Side-chain edits in a minibinder against a thiamine-binding protein

The target was the thiamine-binding protein from Fulvivirga.

Target sequence: MENTINAAIQIIPKTTLKDYYPLIDAAIDVIKDSGLKYIVTPMETVIEGEYGKVLALLERAQRASIEAGAEELIVNIKLHIRNGSDITFEEKTAKHQQG

Starting binder sequence: SSDIASKLFRIIRDSFEKMKGGFEFNLTTYRARGGSTPVAFFIEFEGLTKENIPALELLIAGLEELLKDPDAPDMLRASIRAQIKYDRELIASL

Backbone model:
Amino acid sequence: MENTINAAIQIIPKTTLKDYYPLIDAAIDVIKDSGLKYIVTPMETVIEGEYGKVLALLERAQRASIEAGAEELIVNIKLHIRNGSDITFEEKTAKHQQG
Amino acid sequence: SSDIASKLFRIIRDSFEKMKGGFEFNLTTYRARGGSTPVAFFIEFEGLTKENIPALELLIAGLEELLKDPDAPDMLRASIRAQIKYDRELIASL
Repeated sequence: MENTINAAIQIIPKTTLKDYYPLIDAAIDVIKDSGLKYIVTPMETVIEGEYGKVLALLERAQRASIEAGAEELIVNIKLHIRNGSDITFEEKTAKHQQG
Repeated sequence: SSDIASKLFRIIRDSFEKMKGGFEFNLTTYRARGGSTPVAFFIEFEGLTKENIPALELLIAGLEELLKDPDAPDMLRASIRAQIKYDRELIASL
């Protein structure tokens, strides 16, 4: 049984096109349409979901940027995994709300 | 299609499924112009313990097998060797 994990993805496309925001937006749109819980931040997109679904989503998001025209792609991914138990956004944010 | 990326992903996934407890990792990948597969990568682990040594050894073994694939680009081979070195040093430090 796959656990819920947290992931962060930063997609850094390189292209001769002047406007590369559509290449990043293509990846974010895939994440938005996934049905998984997500937060778009200024630096990265954070995702929460089942291990297998998150990994598949991360691959699809990168492919969307390539298909939109990315010529080179640097991707930074951070995963937080705890086999045998879930990791959630709420678990992390609760401690900052309490101090 | 050449499945170097799929082989790499499977090696990484199989290792992570053997990890005990909680851990974090950072994965950086690079795809070059005209390529559909990564030509470089690196995984940096946080929070591993001695219980994770068998999983790291599985990762090393898979990466050593991938080095034998004639379709792997030279830059990817360099990344694999760097990753194996890092993993071995990490094991020694645990």

All structures here were predicted, and every verdict on binding was computed from their interfaces rather than measured.

The first variant made the edit Glu24→Ala in the starting design, which served as the initial reference. Glu24, on the binder's first strand, formed a salt bridge with target Lys78 and lay against target His80. The prediction marked this edit as a heavy loss for binding. The binder could no longer be placed on the target with confidence, perhaps because alanine had neither the charge nor the reach for those contacts.

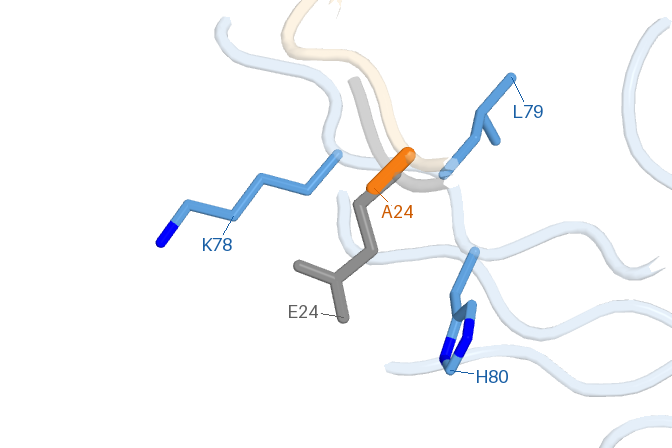
Glu24→Ala beside target Lys78, Leu79 and His80, with the old side chain in gray, the new one in orange and target residues in blue. Throughout, dashed lines are the polar contacts of just the one model drawn; some don't hold up in repeat predictions, and the text doesn't count them.

Thr29→Leu altered a residue farther along the strand, whose backbone hydrogen-bonded to that of target Val75. The edit pushed predicted binding downward. Leucine kept the bond and added side-chain contact with Val75, but the salt bridges from binder Glu24 to target Lys78 and from binder Arg33 to target Glu72 disappeared. The larger side chain may have shifted the strand at the expense of these charge pairs.

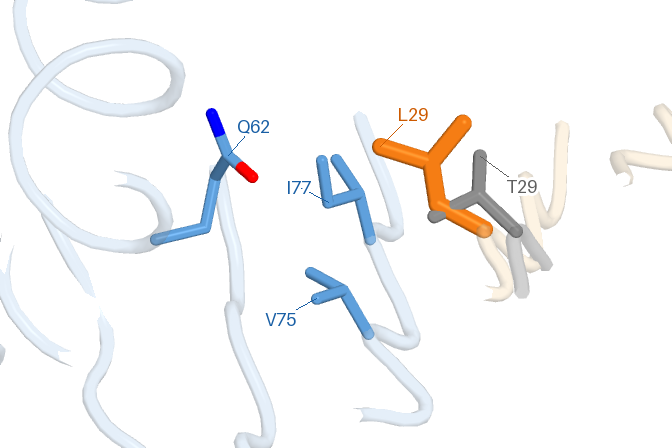
Thr29→Leu with target Gln62, Val75 and Ile77.

Tyr30→Leu replaced a strand residue that hydrogen-bonded to target Glu72 and rested against both Glu72 and Ile74. Predicted affinity after the edit stood far below that of the reference. No reliable bound arrangement emerged, so there were no new contacts from which to read the cause.

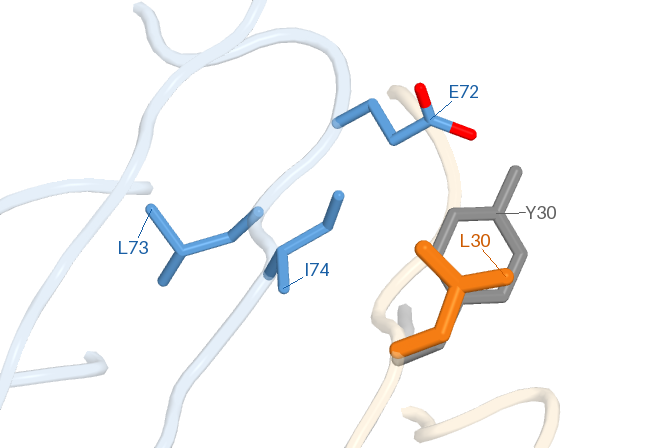
Tyr30→Leu with target Glu72, Leu73 and Ile74.

Leu27→Lys changed the middle of the strand, where leucine met target Ile77 through both backbone hydrogen bonding and side-chain packing. With this edit, the binder was predicted to grip the target far worse, and its placement became uncertain. A charged amine was probably costly to bury against the nonpolar isoleucine.

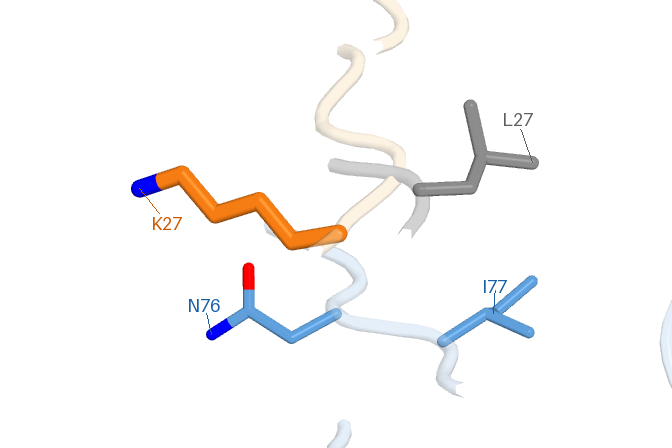
Leu27→Lys with target Asn76 and Ile77.

Gly22→Asp added a side chain at the start of the strand, where glycine only grazed target Ile81 and Arg82. What the edit produced was tighter predicted binding, and this variant became the reference. Aspartate hydrogen-bonded to target His80 and settled against Arg82 in a salt bridge. Its carboxylate apparently made use of polar partners that glycine could not engage.

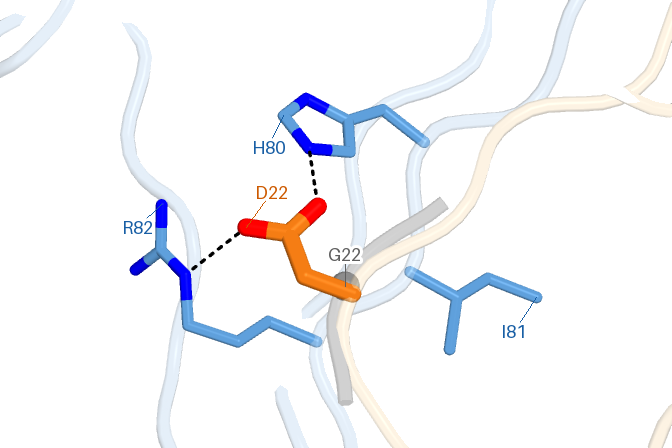
Gly22→Asp with target His80, Ile81 and Arg82.

Phe25→Val shrank a strand residue that paired with the backbone of target Leu79 and leaned on Leu79 and Ile81. The prediction made this edit a winner by a wide margin, and it joined Asp22 in the reference. Valine kept both interactions with Leu79 but gave up the packing with Ile81, so added contact did not explain the gain. A compact, beta-branched residue favors strand geometry and may have fitted more easily than the ring.

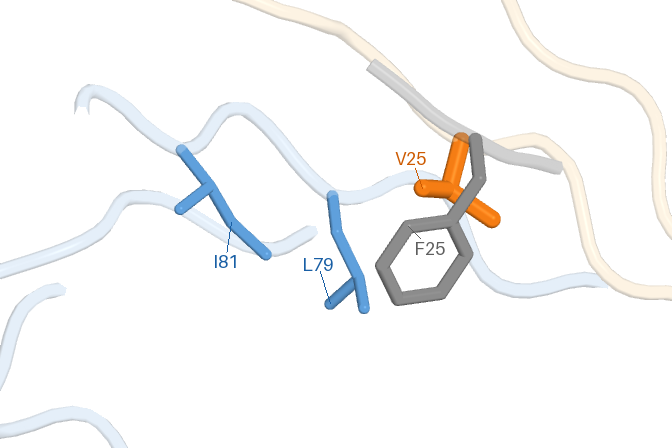
Phe25→Val with target Leu79 and Ile81.

Tyr30→Arg returned to the binder tyrosine that hydrogen-bonded to target Glu72 and covered Ile74. In essence, the edit moved predicted binding nowhere, and it was not kept. Arginine formed a salt bridge with Glu72 and still lay along Ile74, while binder Phe9 and Arg33 lost their packing with target Leu55 and Glu71, respectively. Gains and losses may have balanced.

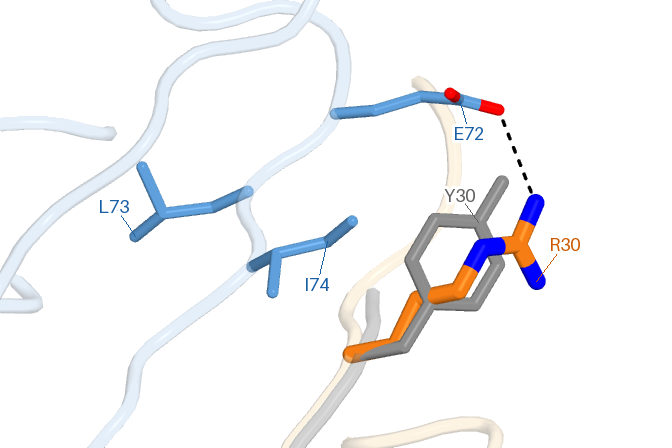
Tyr30→Arg with target Glu72, Leu73 and Ile74.

Tyr30→Ser exchanged the same ring, with its contacts to target Glu72 and Ile74, for a short polar side chain. Computed affinity stood about level with that of the reference, which stayed unchanged. Serine merely brushed target Leu73 and Ile74, suggesting that the tyrosine contacts were dispensable here. Leucine had been tried before Asp22 and Val25 were present, when the interface may have been less forgiving.

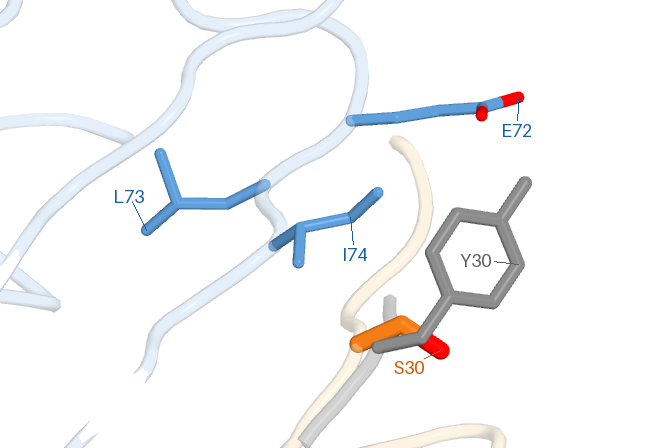
Tyr30→Ser with target Glu72, Leu73 and Ile74.

Leu27→Phe enlarged the binder residue that paired with and rested against target Ile77. With this edit, the modelled binder held the target about as well as before, and leucine was retained. Phenylalanine preserved both interactions, and binder Phe9 gained contact with target Glu59. Set beside the lysine variant, this suggested that nonpolar character mattered more here than exact shape.

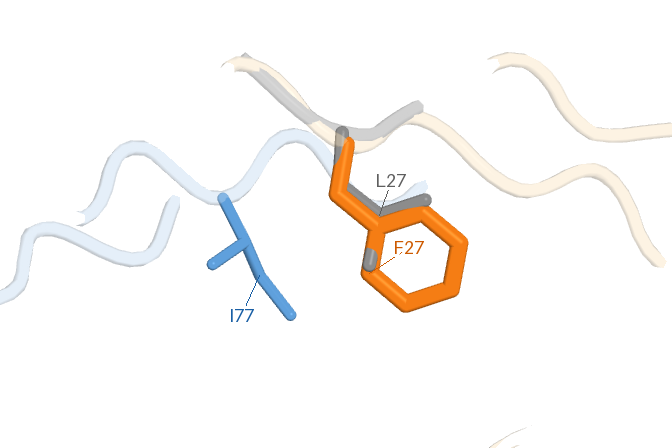
Leu27→Phe with target Ile77.

Val25→Asp placed an acid where valine had joined the backbone of target Leu79 and touched its side chain. What resulted was far weaker predicted binding. The binder adopted a different pose, in which aspartate had no consistent partner on the target. The likely cause was the cost of stripping water from a carboxylate beside leucine, perhaps compounded by aspartate's low preference for strands.

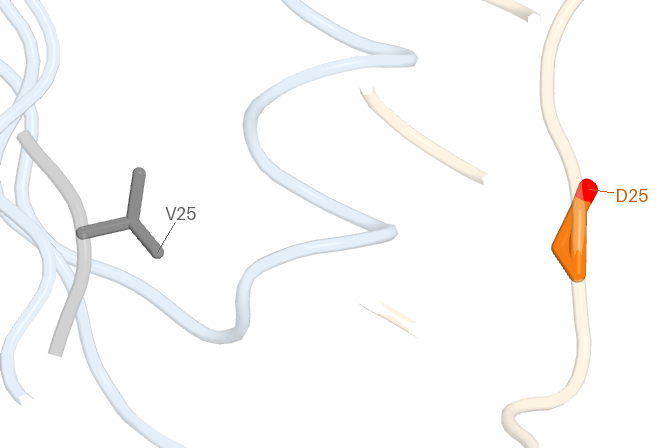
Val25→Asp, with the old binder laid onto the new pose and no target residue near enough to draw.

Val25→Glu put a longer acid in place of the same valine facing target Leu79. This edit also counted as a severe loss in predicted binding. The binder again sat differently, and glutamate found no lasting contact. An extra methylene seemed to do nothing to reconcile a polar group with this nonpolar site.

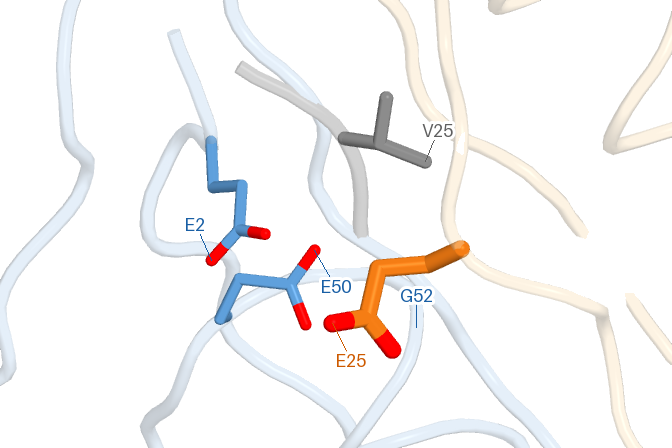
Val25→Glu, with the old binder laid onto the new pose, near target Glu2, Glu50 and Gly52.

Tyr30→Lys substituted a flexible, positive side chain for the ring lying over target Glu72 and Ile74. The edit left predicted binding essentially where it was, and the reference kept tyrosine. Lysine only skimmed target Glu72, Leu73 and Ile74, forming no salt bridge, and binder Phe9 lost contact with target Leu55. As with serine, this reference appeared to depend little on the side chain at position 30.

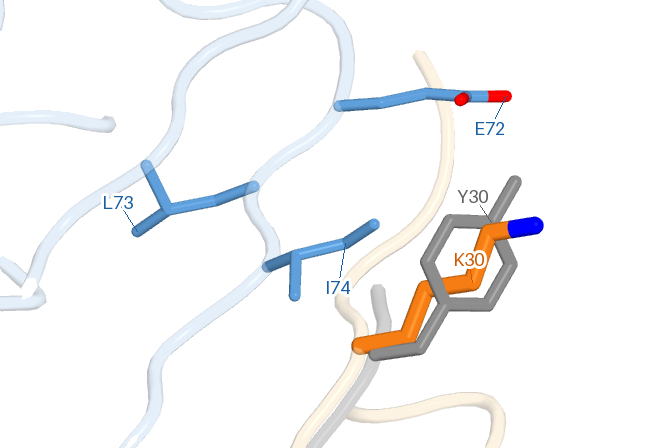
Tyr30→Lys with target Glu72, Leu73 and Ile74.

Gly21→Ser changed the loop leading into the strand, where the glycine backbone hydrogen-bonded to that of target Asn83. Expected affinity after the edit fell below that of the reference. That bond vanished, as did the bond from binder Glu17 to target Met1 and the packing of binder Phe9 and Val25 with target Leu55 and Leu79, respectively. The loop may have needed a backbone conformation most accessible to glycine.

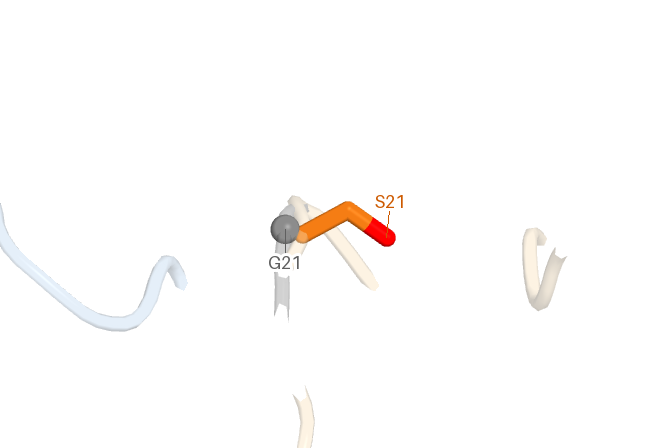
Gly21→Ser, with no target residue near enough to draw.

Gly21→Pro introduced a ring at the same loop position bonded to target Asn83. With this edit, the binder's predicted hold on the target was far poorer. Proline made only glancing contact with target Ile81 and Asn83, and binder Phe9 left target Leu55, although binder Phe16 reached Ile81. Proline restricts the backbone and lacks an amide hydrogen, either of which could explain why it fared worse than serine.

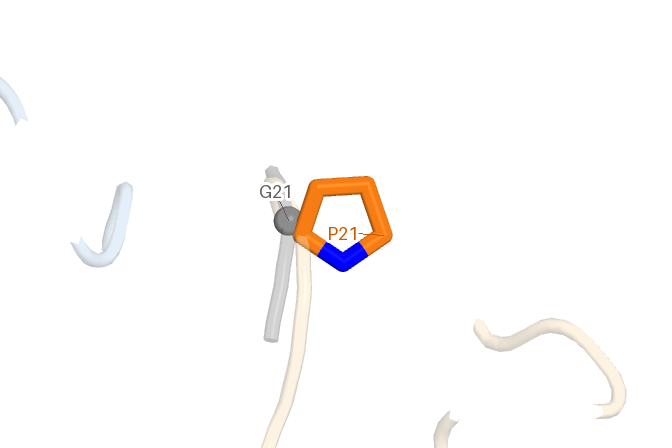
Gly21→Pro, with no target residue near enough to draw.

Arg31→Trp altered the far end of the strand. Arginine paired with the backbone of target Leu73 and reached a target helix, hydrogen-bonding to Gln62 and touching Ile66. What the edit yielded was stronger computed binding, and it was carried into the reference. Tryptophan kept these interactions and added packing against Gln62 and Leu73, probably because indole combines a hydrogen-bond donor with a broad nonpolar face. Elsewhere, binder Asp3 and Ser6 gained polar contacts with target Arg63, and binder Phe9 traded target Leu55 for Glu59.

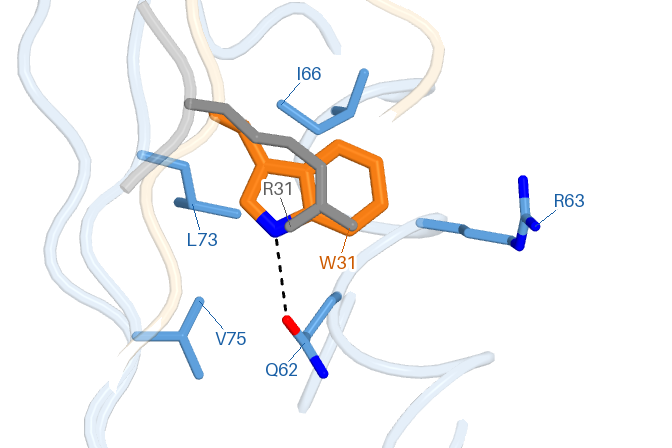
Arg31→Trp with target Gln62, Arg63, Ile66, Leu73 and Val75.

Phe16→Arg lay in the binder's first helix, where phenylalanine nestled against target Tyr51 and Leu79. The prediction judged this edit a loser for binding. Arginine retained only the Tyr51 packing, and binder Glu17 lost backbone hydrogen bonds to target Tyr51 and Asn83. Binder Ser6 gained a bond to target Glu59, but binder Asp3 came close to that like charge. A charged group probably covered the nonpolar patch less well than the ring had.

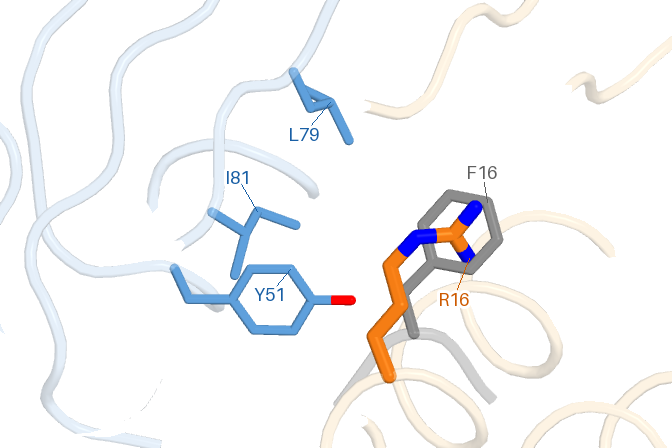
Phe16→Arg with target Tyr51, Leu79 and Ile81.

Thr29→Ile replaced a threonine that, in this reference, hydrogen-bonded to target Gln62 as well as pairing with Val75. On balance, the edit pushed modelled binding neither way and was not adopted. Isoleucine kept the backbone pairing but lost the Gln62 bond. Binder Trp31 gained contact with target Arg63, and backbone bonds from binder Gly34 and Gly35 replaced the links from Arg33 to target Glu71. These changes may have cancelled, and isoleucine, unlike the earlier leucine, preserved threonine's beta branch.

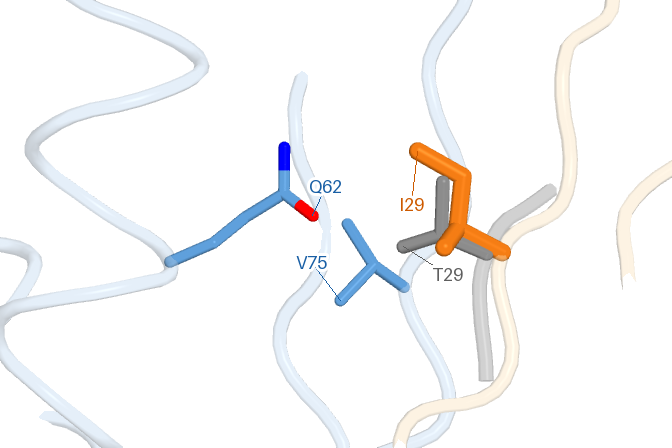
Thr29→Ile with target Gln62 and Val75.

Val25→Gln set a neutral amide where valine paired with and touched target Leu79. Predicted affinity after the edit stood far below that of the reference. Glutamine maintained both interactions, yet contacts were lost between binder Ser6 and target Arg63, binder Phe9 and target Gln62, and binder Tyr30 and target Glu72. The local contacts did not explain so large a drop, but a long polar side chain seemed unsuitable here even without a charge.

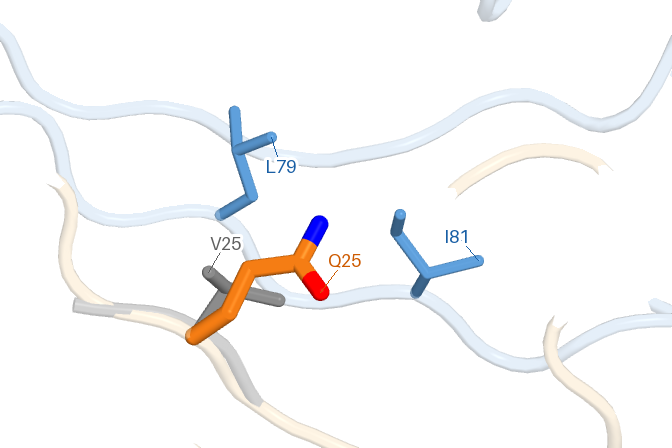
Val25→Gln with target Leu79 and Ile81.

The best design overall combined Gly22→Asp, Phe25→Val and Arg31→Trp. Its predicted binding ranked far above that of the starting design, and its interface was modelled with confidence.

Final binder sequence: SSDIASKLFRIIRDSFEKMKGDFEVNLTTYWARGGSTPVAFFIEFEGLTKENIPALELLIAGLEELLKDPDAPDMLRASIRAQIKYDRELIASL

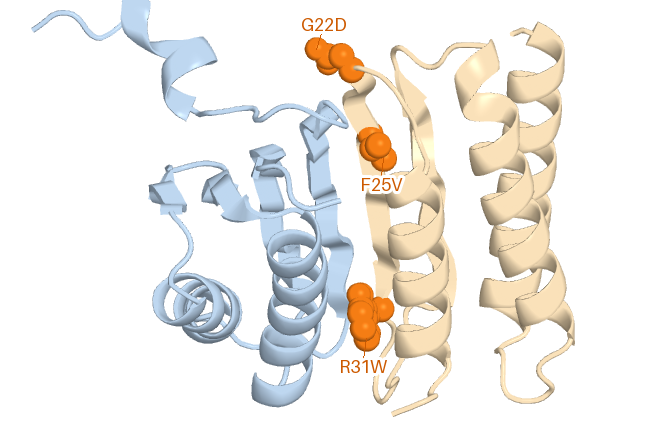
The whole final complex, with the target in pale blue, the binder in pale orange and the side chains that differ from the start as orange spheres.

The predictions favored a binder strand running along the target's own strand, with the backbones of binder residues 23, 25, 27, 29 and 31 bonded to target Ile81, Leu79, Ile77, Val75 and Leu73, respectively. Along this row they preferred compact, nonpolar valine at 25, leucine or phenylalanine at 27, beta-branched threonine or isoleucine at 29, and tryptophan at 31 to reach the target helix. The binder's first helix added further contact, with phenylalanine preferred to arginine at 16, beside target Tyr51 and Leu79.

On the strand's other face, the predictions favored acids at binder positions 22 and 24, near target Arg82, His80 and Lys78, although Glu24 was tested only in the starting design and lacked its salt bridge in the final one. Binder position 30 accepted several polar residues once Asp22 and Val25 were present, while position 21 was best left as glycine. The edits to avoid, by these predictions, were polar or bulky residues at 25, positive charges at 16 and 27, serine or proline at 21 and, at least in the starting design, alanine at 24 and leucine at 29 or 30.